Antibody Fv variants against a Nocardia recombinase protein

The starting design was an antibody Fv modelled against a mostly helical surface of a resolvase/invertase-type recombinase catalytic domain-containing protein from Nocardia.

Target: MTSVQPLAYGYLRSDLLRDRDPNSVEQRLRTAAATLGYALGTIFYEPLPDSGTLPPAFVELVHECRRTEAHTVLTLHGHLSGMSVCCKVLEAILGGHTGATIQEIEPDE

Starting design: VH: QITLKESGPTLVKPTQTLTLTCTFSGFHLDNRAVSVSWIRQPPGKALEWLASIYSDDNKLYNPSLKSRLTVTKDTSKNQVVLTMTNMDPVDTATYYCARAYKGSLDYWGQGTLVTVSS VL: DIQMTQSPSSLSTSVGDRVTITCRASQDVKTFFAWYQQKPGKAPKLLIYDASKLQSGVASRFSGSGSGTDFTFTISSLQPEDVATYFCQQKNLILITFGQGTKLEIK

This is the structural model for those sequences.
């Protein structure tokens, strides 16, 4: 019986994508979501990170996960690192507010 | 059904380290949406958040106090422990532990007054 | 740090009156916002979470509204047992910050 696939969201750093085909990156996340049994919803694109504040696209992601009760976020390796807030804190915030986890898709070189 | 209780010394001297234990029942720290937070309230003043600890052992600290705070947990005992170094009379307050569920502090302990005095 | 401006600092009014308390956050906190009641000598009690959602077991005369930076707490018809200090709380996802409180009294 076909069941409704659970919803997942994407999170990508725009500054890490400037040398890549945006359609290819989106399709990669969509394929990974389908393989994991998720319907991929919105991909949240993080603009150039500001120092000293929470990343604004990440904040929107947390809000949307909480609103829709989505429990999975897909990203690419390295896209949670190198911001003013460390990746472990971002994972704790997402988990603590929504119960969701972040899954990194394997690098593709 | 869900309860939390703070325990530890009620009087400490300046420069000493305060250690408080939160013992809770009616829930476990086994859900990533659940955490335990420490909050203090000086007499007649506003609440001040100190630290939070999550089921995956991630920790958040009030940045203004981070160098003085350590929070740990013992999952087998349903306990969370707060350590605060270099106590000063301005740290005199009622100290609460509270459960957070999806970011809201929905159950609080009764609090324990800690006085810092020579 | 996110600053919270809660007003008024104290309020004296009559049973049956509508009470309105406001908080302003210095930064956008979306709806990561809550209201607490604290009676003397007691721990705070959660009343409103997610800016507008009523906590289980809380009387329906309490309500909250707002998003972003401006938040409002309302008691539709003040009861004698509502004498307390009320605190707003924001959670900018990293920091938890409380308002200074509004002491509510009955004339």
């Amino acid at each position: 019986m076909t069941s409704v696939q659970p919803l997942a969201y994407g999170y990508l750093r725009s500054d890490l994508l400037r040398d890549r085909d945006p359609n290819s990156v989106e399709q990669r996340l969509r394929t990974a979501a389908a393989t994991l049994g998720y319907a991929l919803g919105t991909i949240f694109y993080e603009p150039l990170p500001d120092s000293g504040t929470l990343p604004p696209a990440f904040v929107e992601l947390v809000h949307e996960c909480r609103r829709t009760e989505a429990h999975t976020v897909l990203t690419l390796h390295g896209h949670l690192s190198g911001m003013s807030v460390c990746c472990k804190v971002l994972e704790a915030i997402l988990g603590g507010h929504t119960g969701a986890t972040i899954q990194e898709i394997e690098p593709d070189e | 059904q869900i309860t939390l209780k703070e325990s530890g010394p009620t009087l400490v001297k300046p420069t000493q380290t305060l250690t408080l234990t939160c013992t809770f029942s009616g829930f476990h720290l086994d859900n990533r949406a659940v955490s335990v937070s420490w909050i203090r309230q000086p007499p007649g003043k506003a609440l001040e958040w100190l630290a939070s600890i999550y089921s995956d052992d991630n920790k958040l600290y009030n940045p203004s106090l981070k160098s003085r705070l350590t929070v740990t947990k013992d999952t087998s005992k349903n306990q969370v422990v707060l350590t605060m170094t270099n106590m000063d009379p301005v740290d005199t307050a009622t100290y609460y532990c509270a459960r957070a569920y999806k970011g809201s502090l929905d159950y609080w302990g009764q609090g324990t007054l800690v006085t810092v005095s020579s | 740090d996110i600053q919270m401006t809660q007003s008024p600092s104290s309020l004296s009014t009559s049973v049956g009156d509508r009470v309105t308390i406001t908080c302003r956050a210095s930064q956008d906190v979306k709806t990561f916002f809550a209201w607490y009641q604290q009676k003397p000598g007691k721990a705070p009690k959660l009343l409103i979470y997610d800016a507008s959602k009523l906590q289980s077991g809380v009387a329906s005369r309490f309500s909250g509204s707002g998003s972003g930076t401006d938040f409002t707490f309302t008691i539709s018809s003040l009861q004698p047992e509502d004498v307390a200090t009320y605190f707003c709380q924001q959670k900018n996802l990293i920091l938890i910050t409380f308002g200074q409180g509004t002491k509510l009294e009955i004339k």

All structures and effects were computed, not measured, by comparing predicted interfaces. H: and L: mark the binder's heavy and light chains, target residues have no prefix, and numbering is sequential along each chain.

In the light chain, L:Leu93 sat in a largely hydrophobic patch of Leu54, Val59, Val62, Ile93 and His97, with L:Ile94 alongside, and L:Phe32 lay against Val62 and His63. L:Lys30 formed a salt bridge with Glu60, and L:Asp50 another with Arg66, which was also near the like-charged L:Lys91. In the heavy chain, H:Arg32 and H:Tyr54 covered the helix end around Gly96, H:Asn58 touched Ala92, and H:Lys102 reached Arg66 and His97.

Step 1, H:Arg32→Ser in CDR-H1, was a predicted loss. The arginine had rested on Gly95, Gly99 and Thr101, with a backbone hydrogen bond to Gly96. Serine is probably too short to cover that surface, though the variant could not be placed reliably. The starting design remained the current lead.

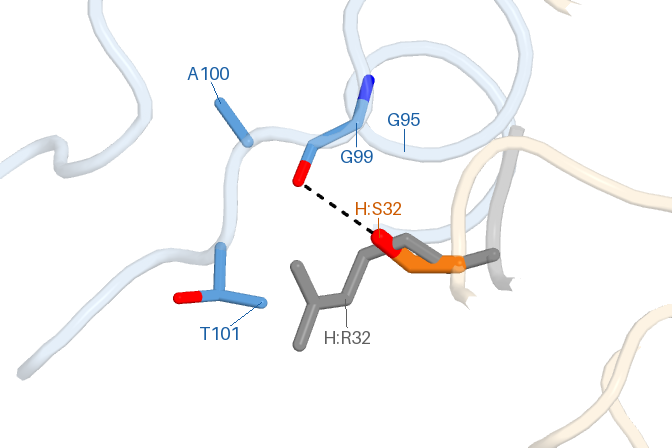
H:Arg32→Ser beside Gly95, Gly99 and Thr101, with the old side chain gray, the new one orange and target residues blue. The close-ups each come from a single predicted structure, whose polar contacts are dashed; the discussion ignores those that don't recur across predictions.

Step 2 paired H:Ala33→His with H:Lys102→Thr and gave a far poorer predicted binder, with no dependable pose. In CDR-H1 the alanine had grazed Gly95, Gly96 and Gly99, while in CDR-H3 the lysine had met His97 and made a backbone hydrogen bond to Arg66. Crowding by histidine or threonine's shorter reach could have been responsible.

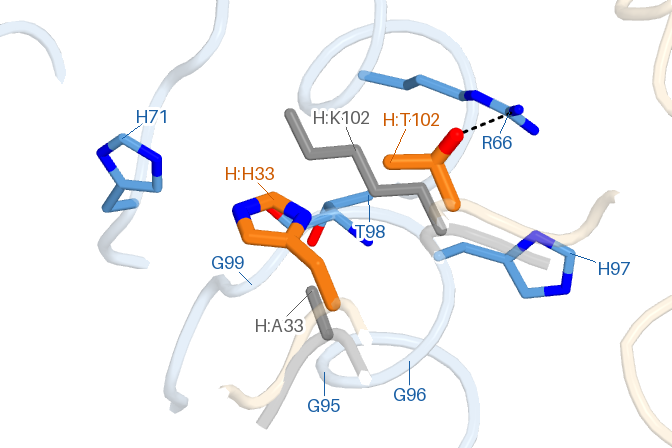
H:Ala33→His and H:Lys102→Thr with Arg66 and the stretch from Gly95 to Gly99.

In step 3, L:Phe32→Thr in CDR-L1 brought a large predicted loss. A small, polar threonine presumably could not replace the ring's packing against Val62 and His63 in this design, but its own contacts were uncertain.

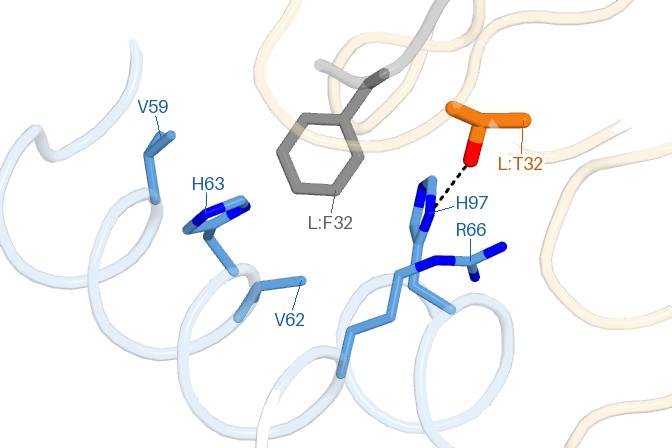
L:Phe32→Thr near Val62, His63 and Arg66.

With L:Asp50→Glu and L:Leu93→Lys, the step 4 variant was predicted to bind far worse. The first mutation lengthened the CDR-L2 partner of Arg66, and the second put a charge where CDR-L3 had met the hydrophobic patch. Burying lysine seems the likelier cost, although neither mutation was tried alone and the pose was unreliable.

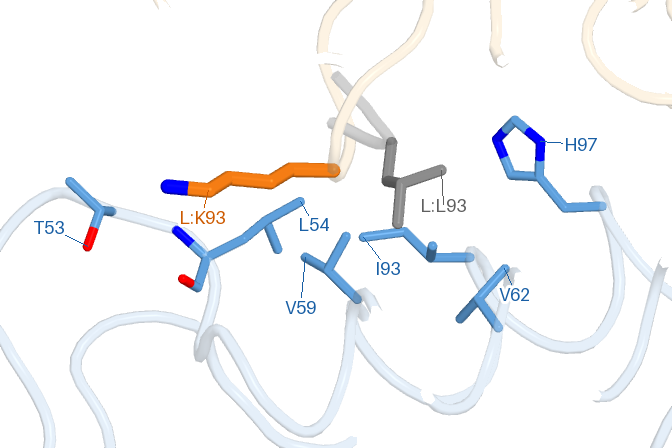
L:Leu93→Lys, overlaid on the earlier design's pose, among Leu54, Val59, Val62, Ile93 and His97.

Step 5, L:Asp50→Asn, left predicted binding about the same and was not kept. The salt bridge gave way to a hydrogen bond and packing with Arg66, while H:Lys102 lost its backbone bond to that residue. A neutral polar partner apparently served Arg66 about as well as an acid.

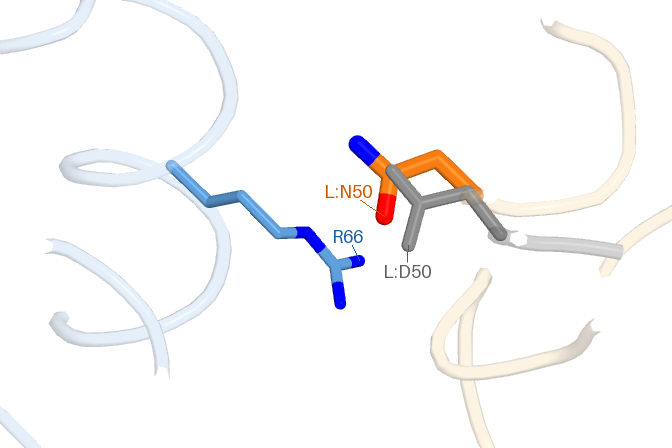
L:Asp50→Asn next to Arg66.

Step 6 combined H:Asn58→Leu in CDR-H2 with L:Leu93→His, for a large predicted loss. No trustworthy pose showed what became of the contacts with Ala92 and the hydrophobic patch. Polar histidine may have suited that patch poorly, but the heavy-chain mutation could also have contributed.

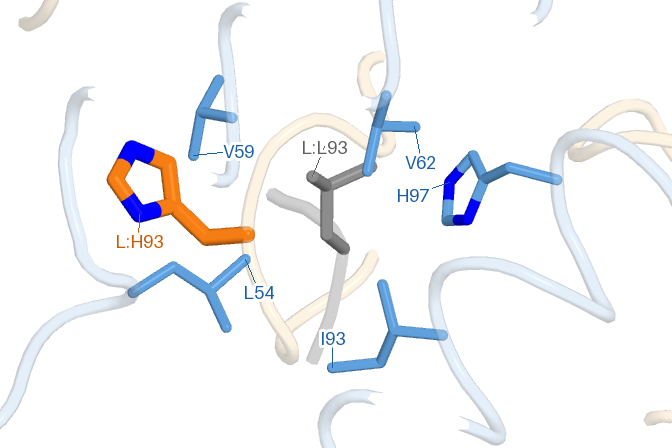
L:Leu93→His among Leu54, Val59, Val62, Ile93 and His97.

H:Arg32→Pro and L:Lys30→Leu, in step 7, made a much poorer predicted binder whose placement was uncertain. Proline restricts the backbone and lacks arginine's reach across Gly95, Gly99 and Thr101, while leucine cannot form a salt bridge with Glu60. Either change or both may have mattered.

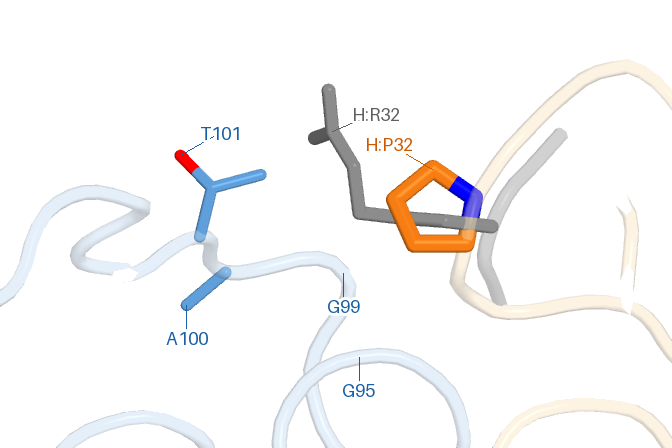
H:Arg32→Pro beside Gly95, Gly99, Ala100 and Thr101.

Step 8, H:Leu60→Phe in CDR-H2, made no clear predicted difference. The ring settled against Val89, which leucine had only brushed, and contacts appeared elsewhere with Thr98, His63 and His97. However, H:Arg32 lost its backbone bond to Gly96 and L:Ile94 left Leu54, so the changes may have cancelled. The starting design was still the current lead.

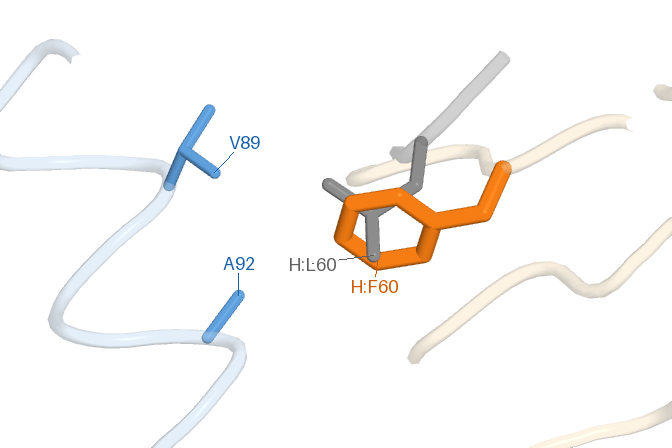
H:Leu60→Phe with Val89 and Ala92.

Step 9, H:Asp56→Ser in CDR-H2, was a predicted gain and became the current lead. Aspartate had held no consistent contact, serine just reached Ala92, and L:Thr31 now leaned on His63. These contacts explain little, though removing a charge at the interface edge may have helped.

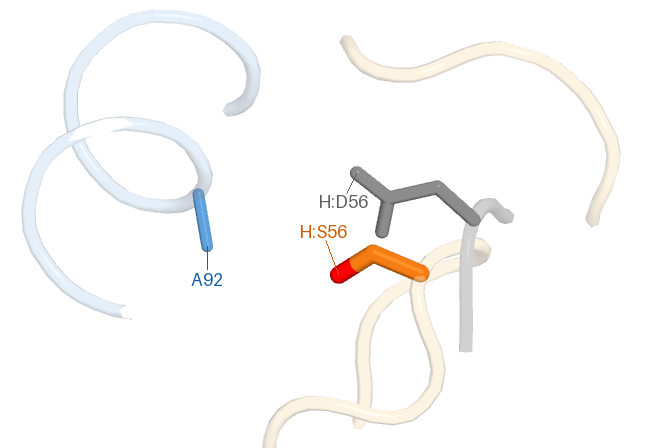
H:Asp56→Ser near Ala92.

Step 10 added H:Ala33→Asn and H:Tyr54→Met to that lead, and the result was predicted to bind much worse. Its pose was unresolved. As in step 2, a larger residue replaced the alanine facing the target's glycines, which suggests limited room, but losing the CDR-H2 tyrosine's flat contact with Gly96 could equally explain it.

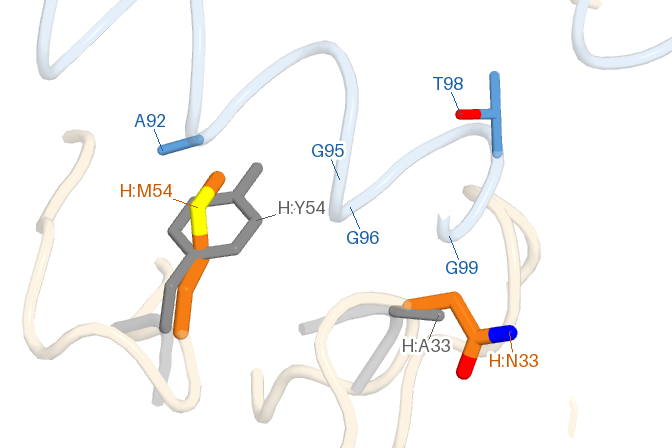
H:Ala33→Asn and H:Tyr54→Met around Ala92, Gly95, Gly96 and Gly99.

In step 11, H:Asn58→Val produced a large predicted gain. Asparagine had touched only Ala92, whereas valine packed against Lys88, Val89 and Ala92. Its compact, nonpolar branch probably fitted these neighbouring helix turns better than an amide. L:Thr31 also switched from packing to hydrogen bonding with His63. This variant, retaining H:Ser56, became the current lead.

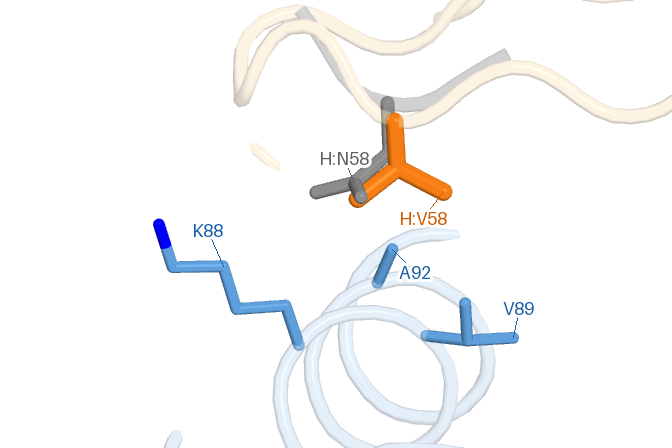
H:Asn58→Val with Lys88, Val89 and Ala92.

Step 12 joined H:Ser104→Ile in CDR-H3 with L:Lys91→Asp in CDR-L3 and gave a better predicted binder. Isoleucine lay against Arg66, which serine had hardly reached, and aspartate hydrogen-bonded to His97 where lysine had only packed. L:Ile94 lost contact with Ile93. Added packing and a more compatible charge near Arg66 are both plausible causes, and cannot be separated. Both mutations entered the current lead.

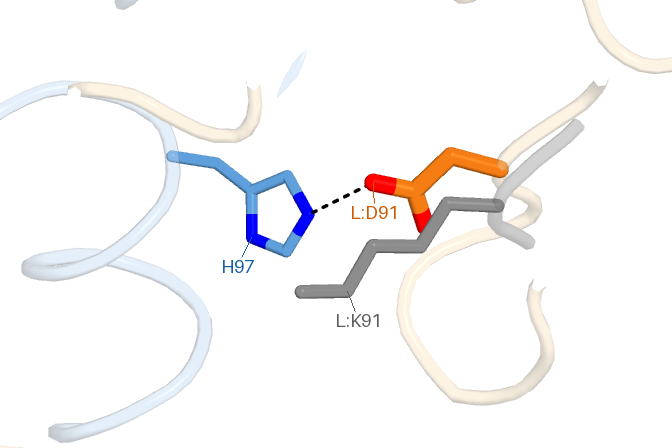
L:Lys91→Asp next to His97.

Predicted binding was essentially unchanged by step 13, H:Leu105→Phe. Neither side chain at this CDR-H3 position engaged the target steadily, and although H:Lys102 gained packing with His97, the leucine stayed.

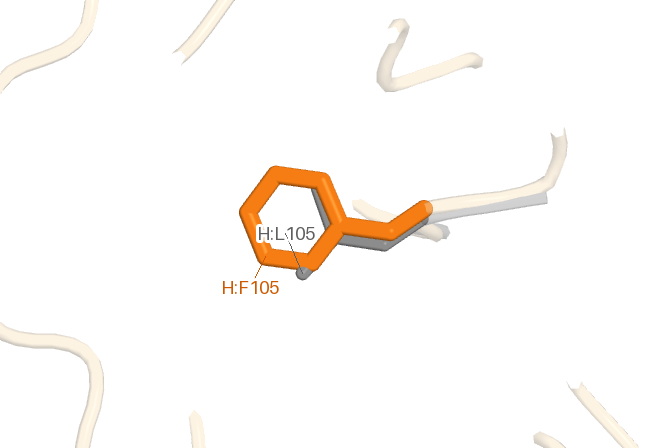
H:Leu105→Phe, with no target residue close enough to draw.

Step 14, L:Phe32→Arg, was predicted to bind about as well as the current lead and was not adopted. The ring had covered Val62, His63 and Arg66, yet arginine merely skimmed Val59. The contacts do not explain why this was tolerated when threonine was not, though the intervening mutations may have reduced reliance on the ring.

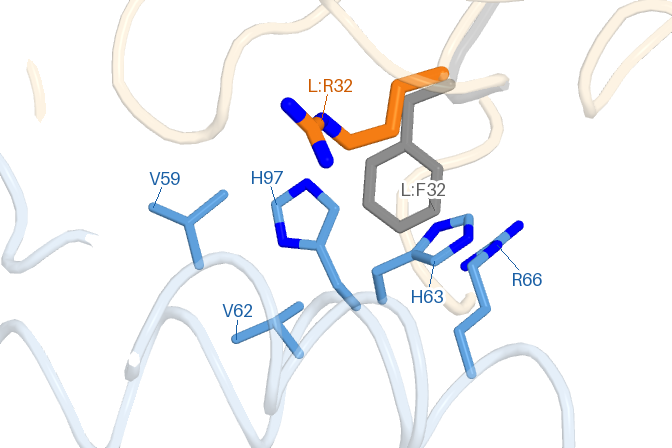
L:Phe32→Arg near Val59, Val62, His63 and Arg66.

L:Phe33→Leu, in step 15, was also neutral in prediction. This CDR-L1 position had no lasting target contact before or after, and neighbouring L:Phe32 lost its packing with Val62 at no evident cost. The current lead was unchanged.

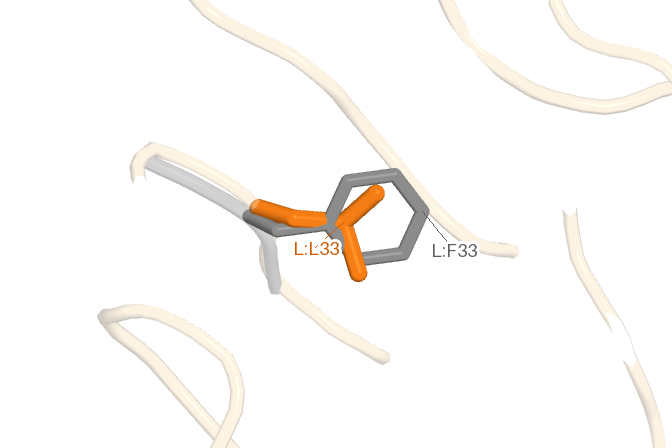
L:Phe33→Leu, with no target residue within drawing range.

Step 16, H:Ser56→Arg with H:Leu60→Ile, gave neither a predicted gain nor a loss. Both old residues had made only glancing contacts. Arginine formed a salt bridge with Glu91 and a backbone hydrogen bond to Lys88, isoleucine met Ile93, and H:Tyr54 reached His97. The cost of immobilising and desolvating arginine may have offset these additions, and neither mutation was kept.

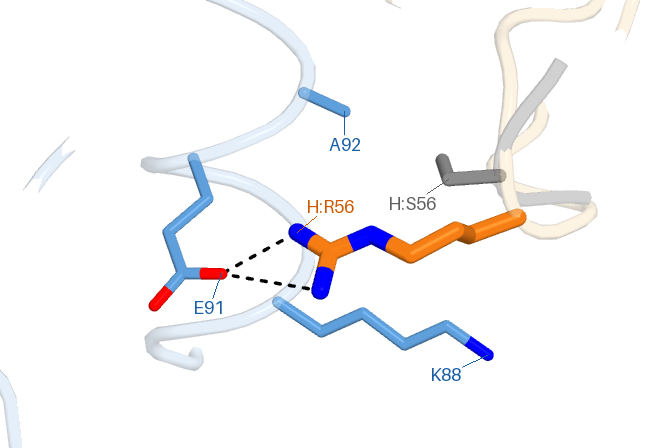
H:Ser56→Arg with Lys88, Glu91 and Ala92.

In step 17, L:Lys30→Arg and L:Leu93→Phe left predicted binding level with the current lead. Arginine preserved the contacts with Glu60 and His63. Phenylalanine occupied the hydrophobic patch, exchanging Val59 for His63, while L:Phe32 lost Val62 and His63, perhaps because the rings competed for space. The pair was not carried forward.

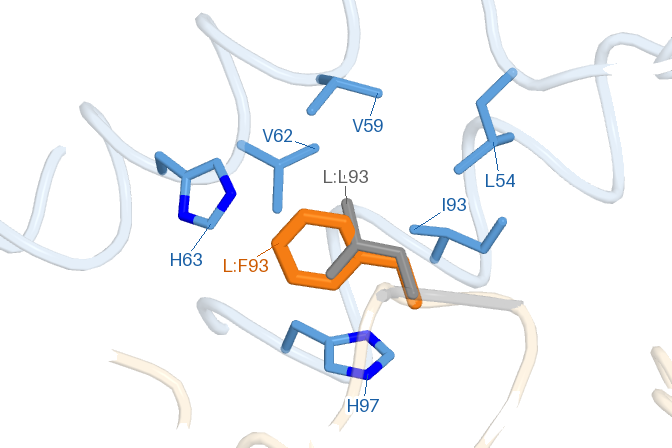
L:Leu93→Phe among Leu54, Val59, Val62, His63, Ile93 and His97.

The best design overall was that of step 12, predicted to bind far better than the start. It carried H:Asp56→Ser, H:Asn58→Val, H:Ser104→Ile and L:Lys91→Asp. In its confidently modelled interface, the backbones of H:Arg32, H:Lys102 and H:Gly103 all hydrogen-bonded to the backbone of Gly96.

Final design: VH: QITLKESGPTLVKPTQTLTLTCTFSGFHLDNRAVSVSWIRQPPGKALEWLASIYSSDVKLYNPSLKSRLTVTKDTSKNQVVLTMTNMDPVDTATYYCARAYKGILDYWGQGTLVTVSS VL: DIQMTQSPSSLSTSVGDRVTITCRASQDVKTFFAWYQQKPGKAPKLLIYDASKLQSGVASRFSGSGSGTDFTFTISSLQPEDVATYFCQQDNLILITFGQGTKLEIK

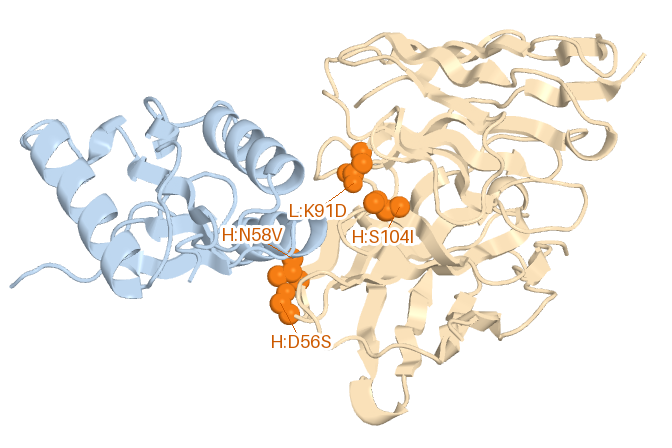
The whole final complex, with the target pale blue, the binder pale orange and side chains that differ from the start as orange spheres.

Against this target, the predictions favored nonpolar packing in two places: valine at H:58 against Lys88, Val89 and Ala92, and leucine or phenylalanine at L:93 in the patch around Leu54 and Val62. At the glycine-rich helix end they favored keeping H:Arg32 and, on evidence from paired mutations only, small H:Ala33, aromatic H:Tyr54 and long H:Lys102. Around Arg66 and His97 they preferred H:Ile104 together with L:Asp91, and accepted aspartate or asparagine at L:50. Lysine or arginine at L:30 suited Glu60. They argued against aspartate at H:56, serine at H:32, threonine at L:32 and probably charged or polar residues at L:93, while extra contacts from H:56 and H:60 brought no clear predicted benefit.